# A nanobody against an MmcQ/YjbR family protein

Our target is an MmcQ/YjbR family DNA-binding protein from Nakamurella leprariae.

Target sequence: MHATAARRATELLDVTRSFPFGPDTEAFKVRERIFLMTGRLTGSPILTMKCDPLQGESLRAELAVITPGHHMNKRHWISVAAGPGVTAELIDELVTDAYLLVVGALPRARRPALPDELARLVRRPGS

Starting nanobody, numbered sequentially along the chain: EVQLVESGGGLVQAGGSLRLSCVASGIDVSDNAFAWYRQPPGNERDWVATISEDGIKYADSVKGRFTVSRDNAKNTLYLQMNSLEPEDTATYYCWDADDDIWGQGTLVTVSS

This is the structural model for those sequences.
Amino acid sequence: MHATAARRATELLDVTRSFPFGPDTEAFKVRERIFLMTGRLTGSPILTMKCDPLQGESLRAELAVITPGHHMNKRHWISVAAGPGVTAELIDELVTDAYLLVVGALPRARRPALPDELARLVRRPGS
Amino acid sequence: EVQLVESGGGLVQAGGSLRLSCVASGIDVSDNAFAWYRQPPGNERDWVATISEDGIKYADSVKGRFTVSRDNAKNTLYLQMNSLEPEDTATYYCWDADDDIWGQGTLVTVSS
Repeated sequence: MHATAARRATELLDVTRSFPFGPDTEAFKVRERIFLMTGRLTGSPILTMKCDPLQGESLRAELAVITPGHHMNKRHWISVAAGPGVTAELIDELVTDAYLLVVGALPRARRPALPDELARLVRRPGS
Repeated sequence: EVQLVESGGGLVQAGGSLRLSCVASGIDVSDNAFAWYRQPPGNERDWVATISEDGIKYADSVKGRFTVSRDNAKNTLYLQMNSLEPEDTATYYCWDADDDIWGQGTLVTVSS
């Protein structure tokens, strides 16, 4: 689960990695903004990532393994545990969506030069 | 608008204590993860401690000497610093990790 998320995150433009909360939690950033963290809850791997609040509510209603963001703001972040319905395709989608949310919140001059298909998906105001 | 304002810094003798405050506005301190950082003169910012719903973590260099807490009624984070050493001299910052917002910092100077 961590490896899938990390692979997708590092395929995205201008992603950096660091440990801003100490050695046990890795953060993935674009323009110094965190969009994804890999960590553990009670010894089990979790992903924590930025999410649109309405999408987050919908995901949590559908999948028991998706919960409000561990350690983070419960409205704007989700956590994903391993379990039923957590496919590599879902992880790739969620990681991509988290990245685009953060990019969309940046001023246009600060945004990475995204490929057209990703640029069209940027959902946050930023013009 | 989220804002963080640190206070409580000053000059203290080695072995002394100080309590730093970080007053938040535009967000509830109970909702986000926060960290304390410090920047020694001429050096990079170093992680000190993190407080979140899942608990509190400390850097090895401050364990047993520093305590992080929050007071939700005052919307304030605290860093209690005991047994201060000259190497603790730094500008101390609080950080809202969710919003990537930093305070302006408060200077702590520990004299030998």

Every structure and binding outcome here is computed, and none is measured.

## The CDR2 loop

We begin with p.Ser52Thr and p.Gly55Gln in the binder's CDR2. The thing to know about this pair is that it weakens the predicted interaction with the target. It adds a methyl group and replaces a flexible glycine, but neither version has a reliable pose to tell us which matters. The starting design remains the template, our best design so far.

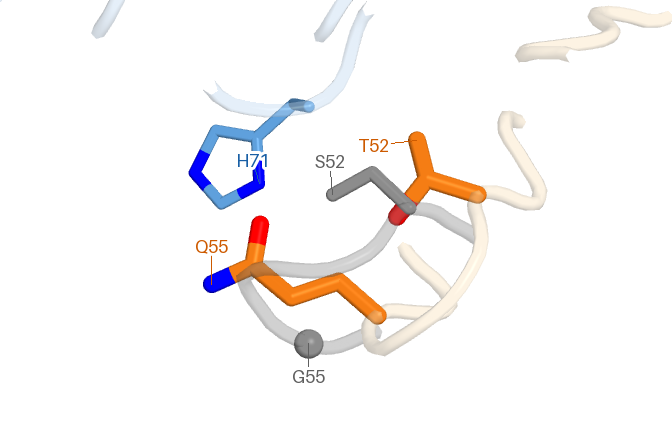
Binder replacements p.Ser52Thr and p.Gly55Gln with target His71, showing old side chains in gray, new ones in orange and target residues in blue. Throughout, dashed lines are the polar contacts of just the one model drawn; only those that persist from model to model count as bonds in the text.

Following p.Asp54Asn, predicted binding is reduced. This replacement keeps the shape and removes the charge, so the carboxylate may matter, although the pose is too uncertain to name a partner.

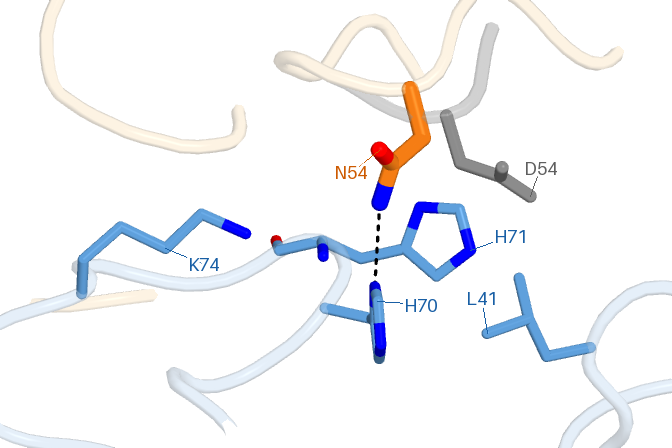
p.Asp54Asn with target Leu41, His70, His71 and Lys74.

With p.Glu53Tyr and p.Gly55Gln, binding is expected to decrease relative to the template. An acid becomes an aromatic ring, and the binder still has no settled position. Both mutants carrying Gln55 fall behind, but neither tests it alone.

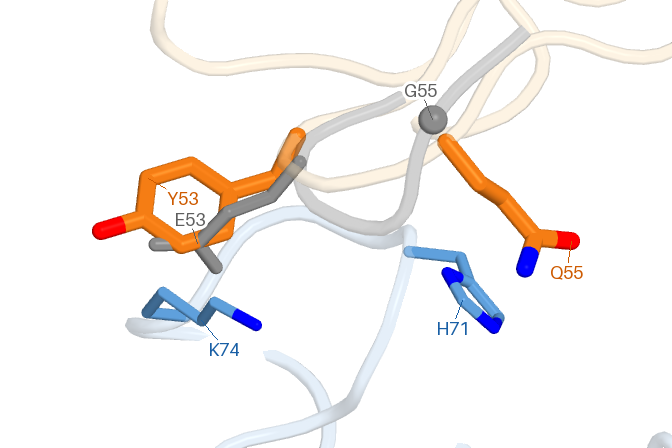
p.Glu53Tyr and p.Gly55Gln with target His71 and Lys74.

## Across the three CDR loops

Now take p.Asp54Ile with p.Asp100Arg in CDR3. Together they weaken the modelled interaction. Two acids give way to a hydrophobe and a long cation, with no dependable contacts to explain the loss.

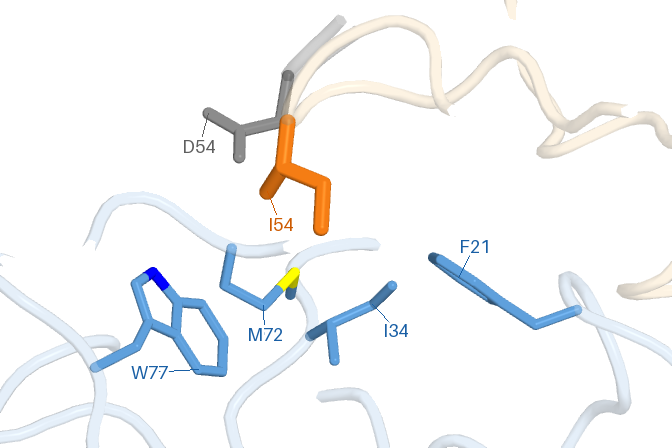
p.Asp54Ile with target Phe21, Ile34, Met72 and Trp77, the old binder overlaid on the new pose.

Following p.Asp31His and p.Ala33Trp in CDR1, predicted binding is reduced. Both bring in rings, and tryptophan is far larger than alanine, but without a trustworthy pose we cannot point to a clash.

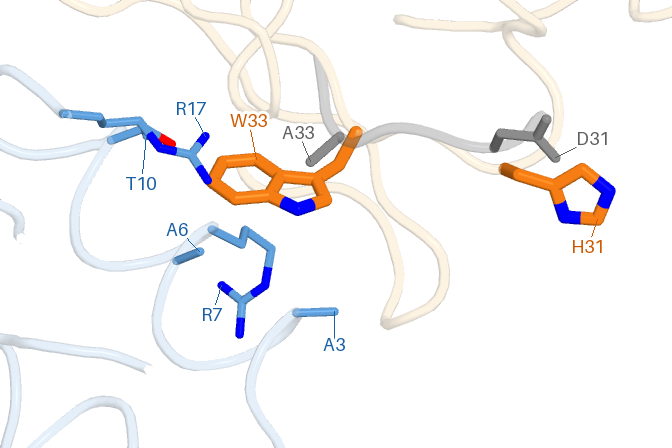
p.Asp31His and p.Ala33Trp with target Ala3, Ala6, Arg7, Thr10 and Arg17, the old binder overlaid on the new pose.

Once we consider p.Trp95Ile in CDR3, binding is expected to decrease. Both residues are hydrophobic, so perhaps the broad indole ring offers something a branched chain cannot. The pose remains unresolved.

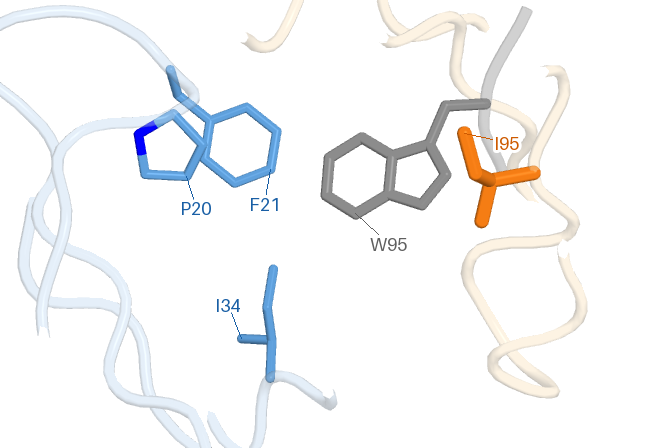
p.Trp95Ile with target Pro20, Phe21 and Ile34.

The thing to know about p.Glu53Asp with p.Asp98Gly is that it leaves the predicted interaction about where it was. One acid is shortened and another removed, the placement stays uncertain, and we keep the template.

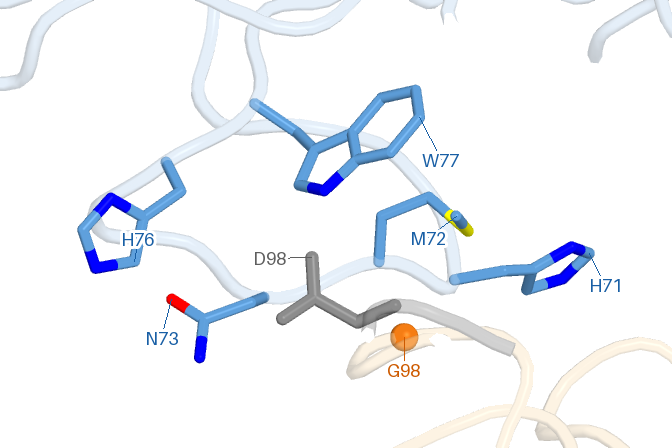
p.Asp98Gly with target His71, Met72, Asn73, His76 and Trp77.

Following p.Asp98Arg, modelled binding is reduced. There are no reliable contacts to read, but beside the glycine mutant, this suggests that a long positive side chain here costs more than simply losing the acid.

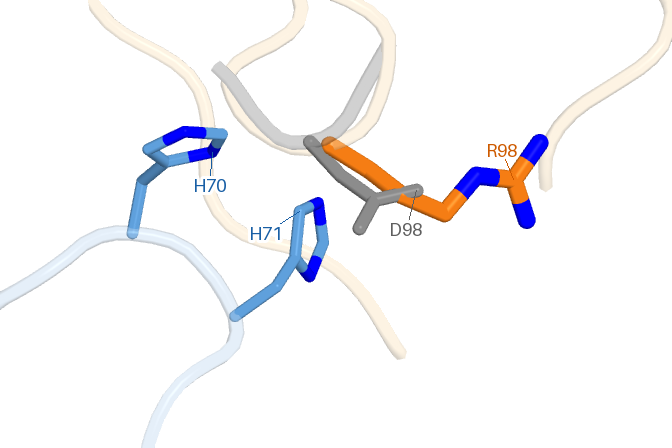
p.Asp98Arg with target His70 and His71, the old binder overlaid on the new pose.

With p.Asp54Val, binding is expected to fall below the template's. Still without a firm pose, we have now seen both a polar and a hydrophobic substitute fall short on their own, which again hints at the charge.

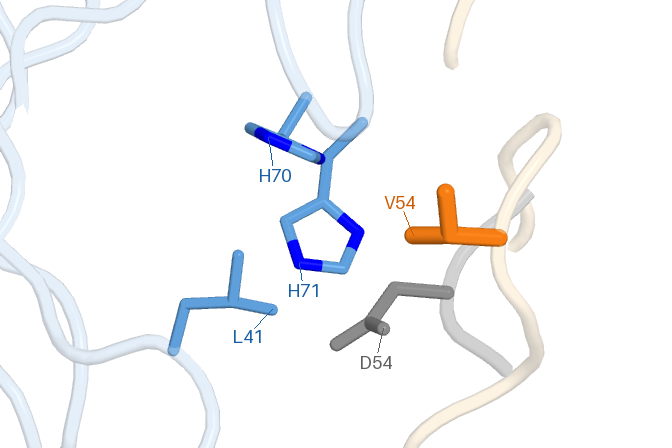
p.Asp54Val with target Leu41, His70 and His71.

The pair p.Asp31Thr and p.Ser52Val weakens the predicted interaction. CDR1 loses a charge and CDR2 a hydroxyl, and the uncertain structure cannot separate their effects.

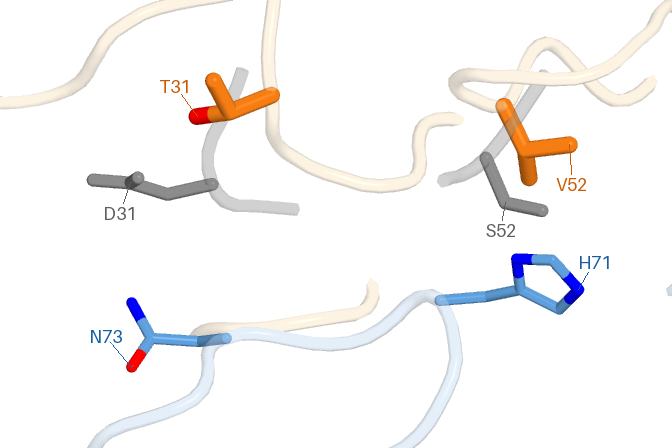
p.Asp31Thr and p.Ser52Val with target His71 and Asn73.

Following p.Ala33Val and p.Ala97His, predicted binding is reduced. Two small side chains grow, in CDR1 and CDR3, yet no convincing pose appears, so the cause stays open.

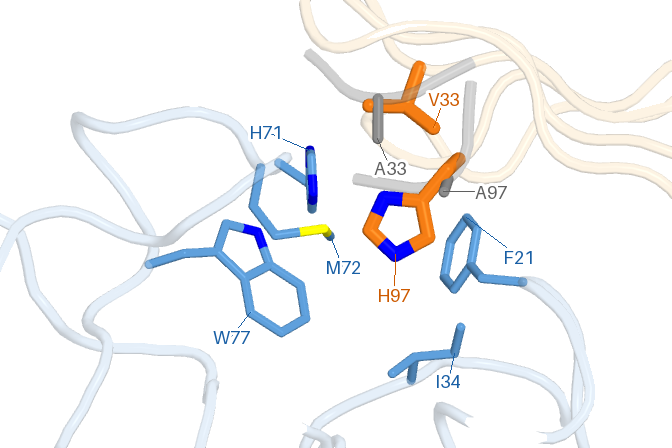
p.Ala33Val and p.Ala97His with target Phe21, Ile34, His71, Met72 and Trp77.

Once we consider p.Asp100Ser, binding is expected to increase greatly. The binder now takes a confident pose, in which its Ser100 hydrogen-bonds to the backbone of target Glu32 and rests against target Arg33. A small, neutral hydroxyl can plausibly approach that backbone where an aspartate would be repelled by the glutamate. Charge may not be the whole story, since the earlier mutant with bulky Arg100, alongside Ile54, found no such pose. The serine mutant becomes the template.

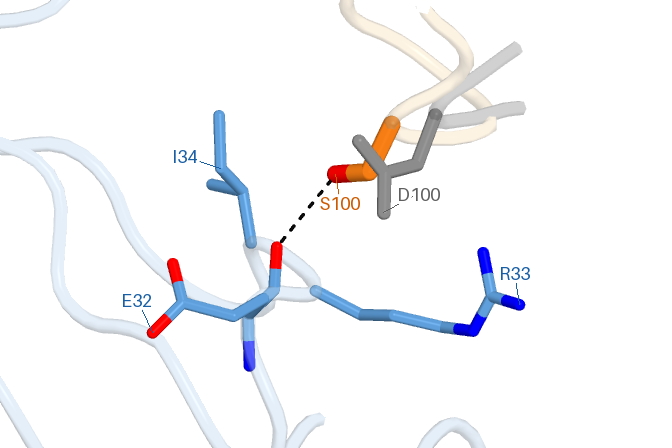
p.Asp100Ser with target Glu32, Arg33 and Ile34.

## CDR1 and CDR2

On this template we try p.Ser52Thr alone. The thing to know is that it weakens the predicted interaction. Threonine, like serine, hydrogen-bonds to target His71 and packs against it, and binder Ala33 even gains contact with target Phe21. The contacts do not explain the loss. All three mutants with a beta-branched residue at 52 fare worse, so space may be tight. Serine stays.

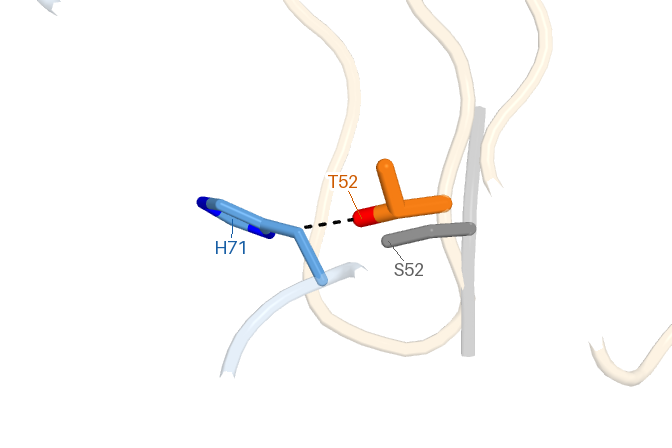
p.Ser52Thr with target His71.

Following p.Ala33Leu and p.Glu53Pro, predicted binding is greatly enhanced. Binder Ala33 only grazed target His71 and Met72, whereas leucine packs against both and against Phe21, apparently filling a largely hydrophobic patch. Binder Glu53 merely brushed target Lys74. Proline lies just as lightly against it, His71 and Met72, and may contribute by stiffening the loop.

The effects spread. The backbone of binder Asp31 gains a hydrogen bond to target Asn73. Binder Asp98 gives up its bond to the Asn73 backbone, forms a salt bridge with target Lys50 and packs against target Trp77. In the binder, Tyr37 loses its packing on target Pro20, and Thr50 its packing on target Phe21. We cannot credit either replacement alone, and both enter the template.

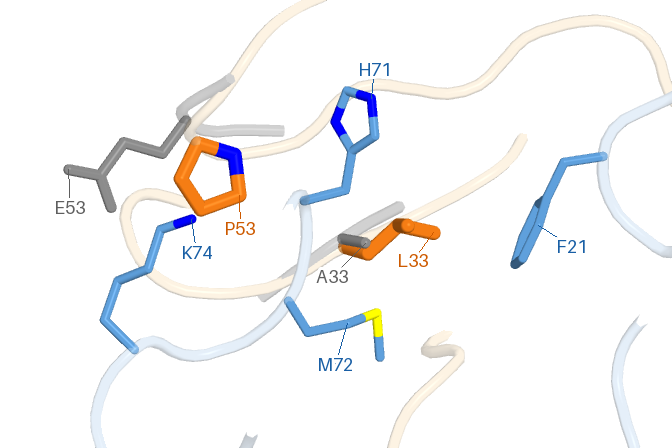
p.Ala33Leu and p.Glu53Pro with target Phe21, His71, Met72 and Lys74.

## CDR3 and the base of CDR2

With p.Asp99Trp and p.Ser100Asn, binding is expected to decrease sharply. In the template, binder Asp99 just reaches target Arg33, while Ser100 lies against that arginine and bonds to the Glu32 backbone. The mutant loses its confident pose altogether. Two larger neighbors may be more than this spot can hold, and we keep neither.

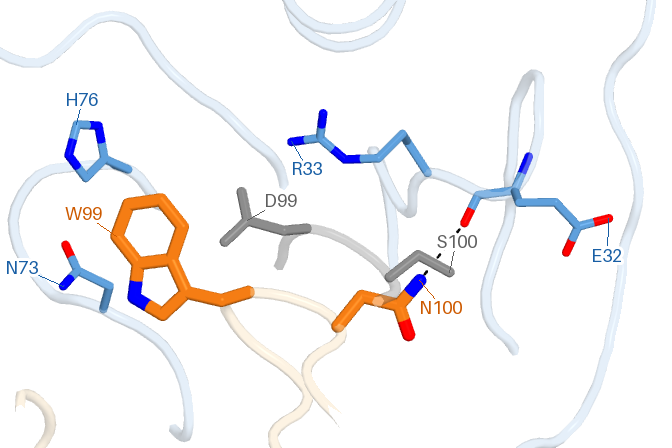
p.Asp99Trp and p.Ser100Asn with target Glu32, Arg33, Asn73 and His76.

The thing to know about p.Thr50Ile with p.Asp99Trp is that it leaves the predicted interaction essentially unchanged. Glancing contacts become real packing, with binder Ile50 on target Phe21 and binder Trp99 on target Arg33, and the backbone of binder Asp98 gains a hydrogen bond to that arginine. But binder Lys57 loses its salt bridge to target Asp24, binder Trp95 leaves target Pro20, and Asp98 stops packing on target Trp77.

The gains and losses seem to cancel, so the template stands. Because Trp99 is tolerated here, suspicion for the previous collapse shifts toward Asn100, though it is never tested alone.

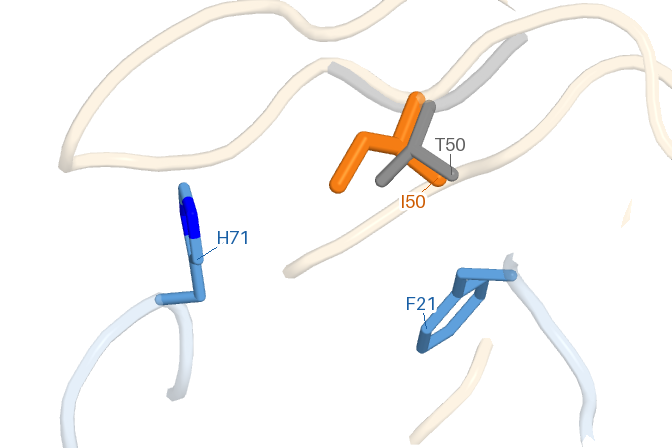
p.Thr50Ile with target Phe21 and His71.

Following p.Asp98Glu and p.Asp99Glu, predicted binding is enhanced. Each acid grows by one methylene. Binder Glu98 keeps the salt bridge to target Lys50 and the hydrogen bond to Trp77, shifts its packing from Trp77 to target His76, and adds a hydrogen bond to that histidine. Binder Glu99 forms a salt bridge with target Arg33, which aspartate hardly reached. The extra length seems to bring the charges to their partners, even though binder Trp95 loses its packing on target Pro20. We carry both forward without knowing each one's share.

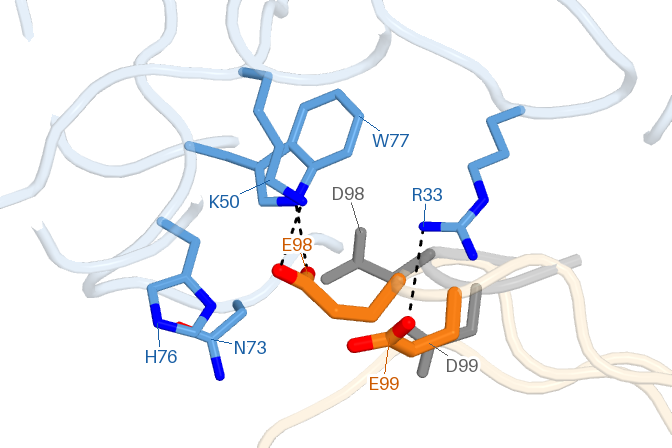
p.Asp98Glu and p.Asp99Glu with target Arg33, Lys50, Asn73, His76 and Trp77.

## Back to CDR1 and CDR2

Once we consider p.Leu33Phe with p.Asp54Ser, binding is expected to drop steeply. In the template, binder Leu33 sits against target Phe21, His71 and Met72. Binder Asp54 packs on target His70 and His71, hydrogen-bonds to the His71 backbone and forms a salt bridge with Lys74. The mutant has no reliable pose. Serine cannot make that salt bridge, which fits the poor showing of every uncharged residue tried at 54, and a rigid ring may not fit leucine's space. Either could be responsible, and both are discarded.

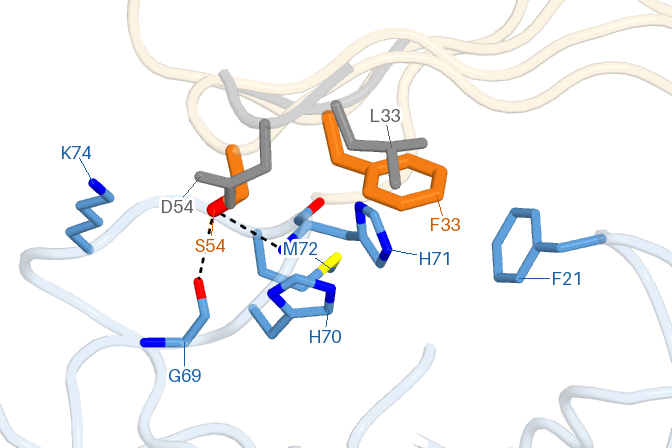
p.Leu33Phe and p.Asp54Ser with target Phe21, Gly69, His70, His71, Met72 and Lys74.

The pair p.Asp31Ser and p.Pro53Gln weakens the predicted interaction. Position 31 loses its backbone hydrogen bond to target Asn73 and only skims that residue and Met72. Binder Gln53 packs against target Lys74, which proline only brushed. Farther off, binder Trp95 trades target Ile34 for Pro20, Ala97 meets target Phe21, and Glu98 meets target Met72. But Glu98 loses its salt bridge to target Lys50 and its hydrogen bond to His76. The new packing apparently does not repay the lost polar bonds, and the template stays.

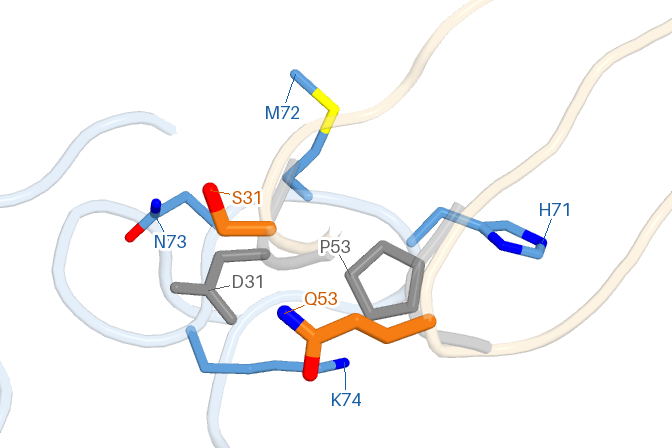
p.Asp31Ser and p.Pro53Gln with target His71, Met72, Asn73 and Lys74.

## The whole interface

The best design carries p.Ala33Leu, p.Glu53Pro, p.Asp98Glu, p.Asp99Glu and p.Asp100Ser. It has a confident pose and is predicted to bind far better than the starting nanobody.

Final sequence: EVQLVESGGGLVQAGGSLRLSCVASGIDVSDNLFAWYRQPPGNERDWVATISPDGIKYADSVKGRFTVSRDNAKNTLYLQMNSLEPEDTATYYCWDAEESIWGQGTLVTVSS

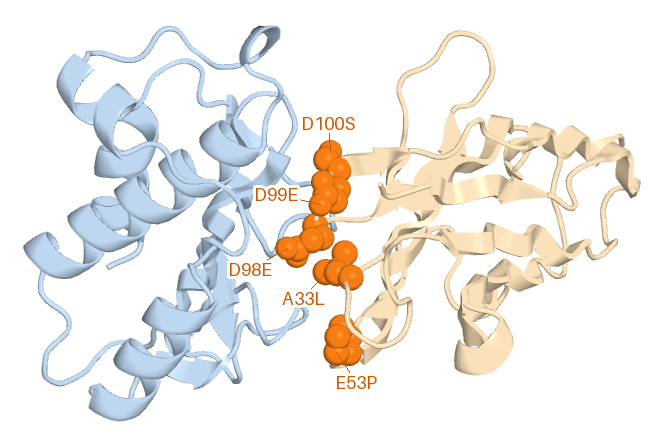
The final complex, with the target in pale blue, the binder in pale orange and side chains that differ from the start as orange spheres.

So what does this target want? The predictions favor hydrophobic packing around its Phe21, supplied by binder Leu33, Trp47 and Trp95, with Leu33 also covering target His71 and Met72, and Trp95 reaching target Ile34. Around that center they favor matched charges: binder Asp54 for target Lys74, Glu98 for Lys50, Glu99 for Arg33, and Lys57 for Asp24.

Hydrogen bonds complete the modelled fit. Binder Ser52 engages target His71, binder Asn32 and the Asp31 backbone hold target Asn73, and binder Tyr37 bonds to the backbone of target Pro20. Above all, the predictions favor a small, neutral serine at binder position 100, against the backbone of target Glu32. Proline at 53 is favored in company with Leu33.

They argue against removing the acid at binder position 54, branching at 52, arginine at 98 and shrinking Trp95. More tentatively, since these come only in pairs, they disfavor aromatic rings at 33 and larger residues at 100. And they show no reward for extra packing that comes at the price of a salt bridge.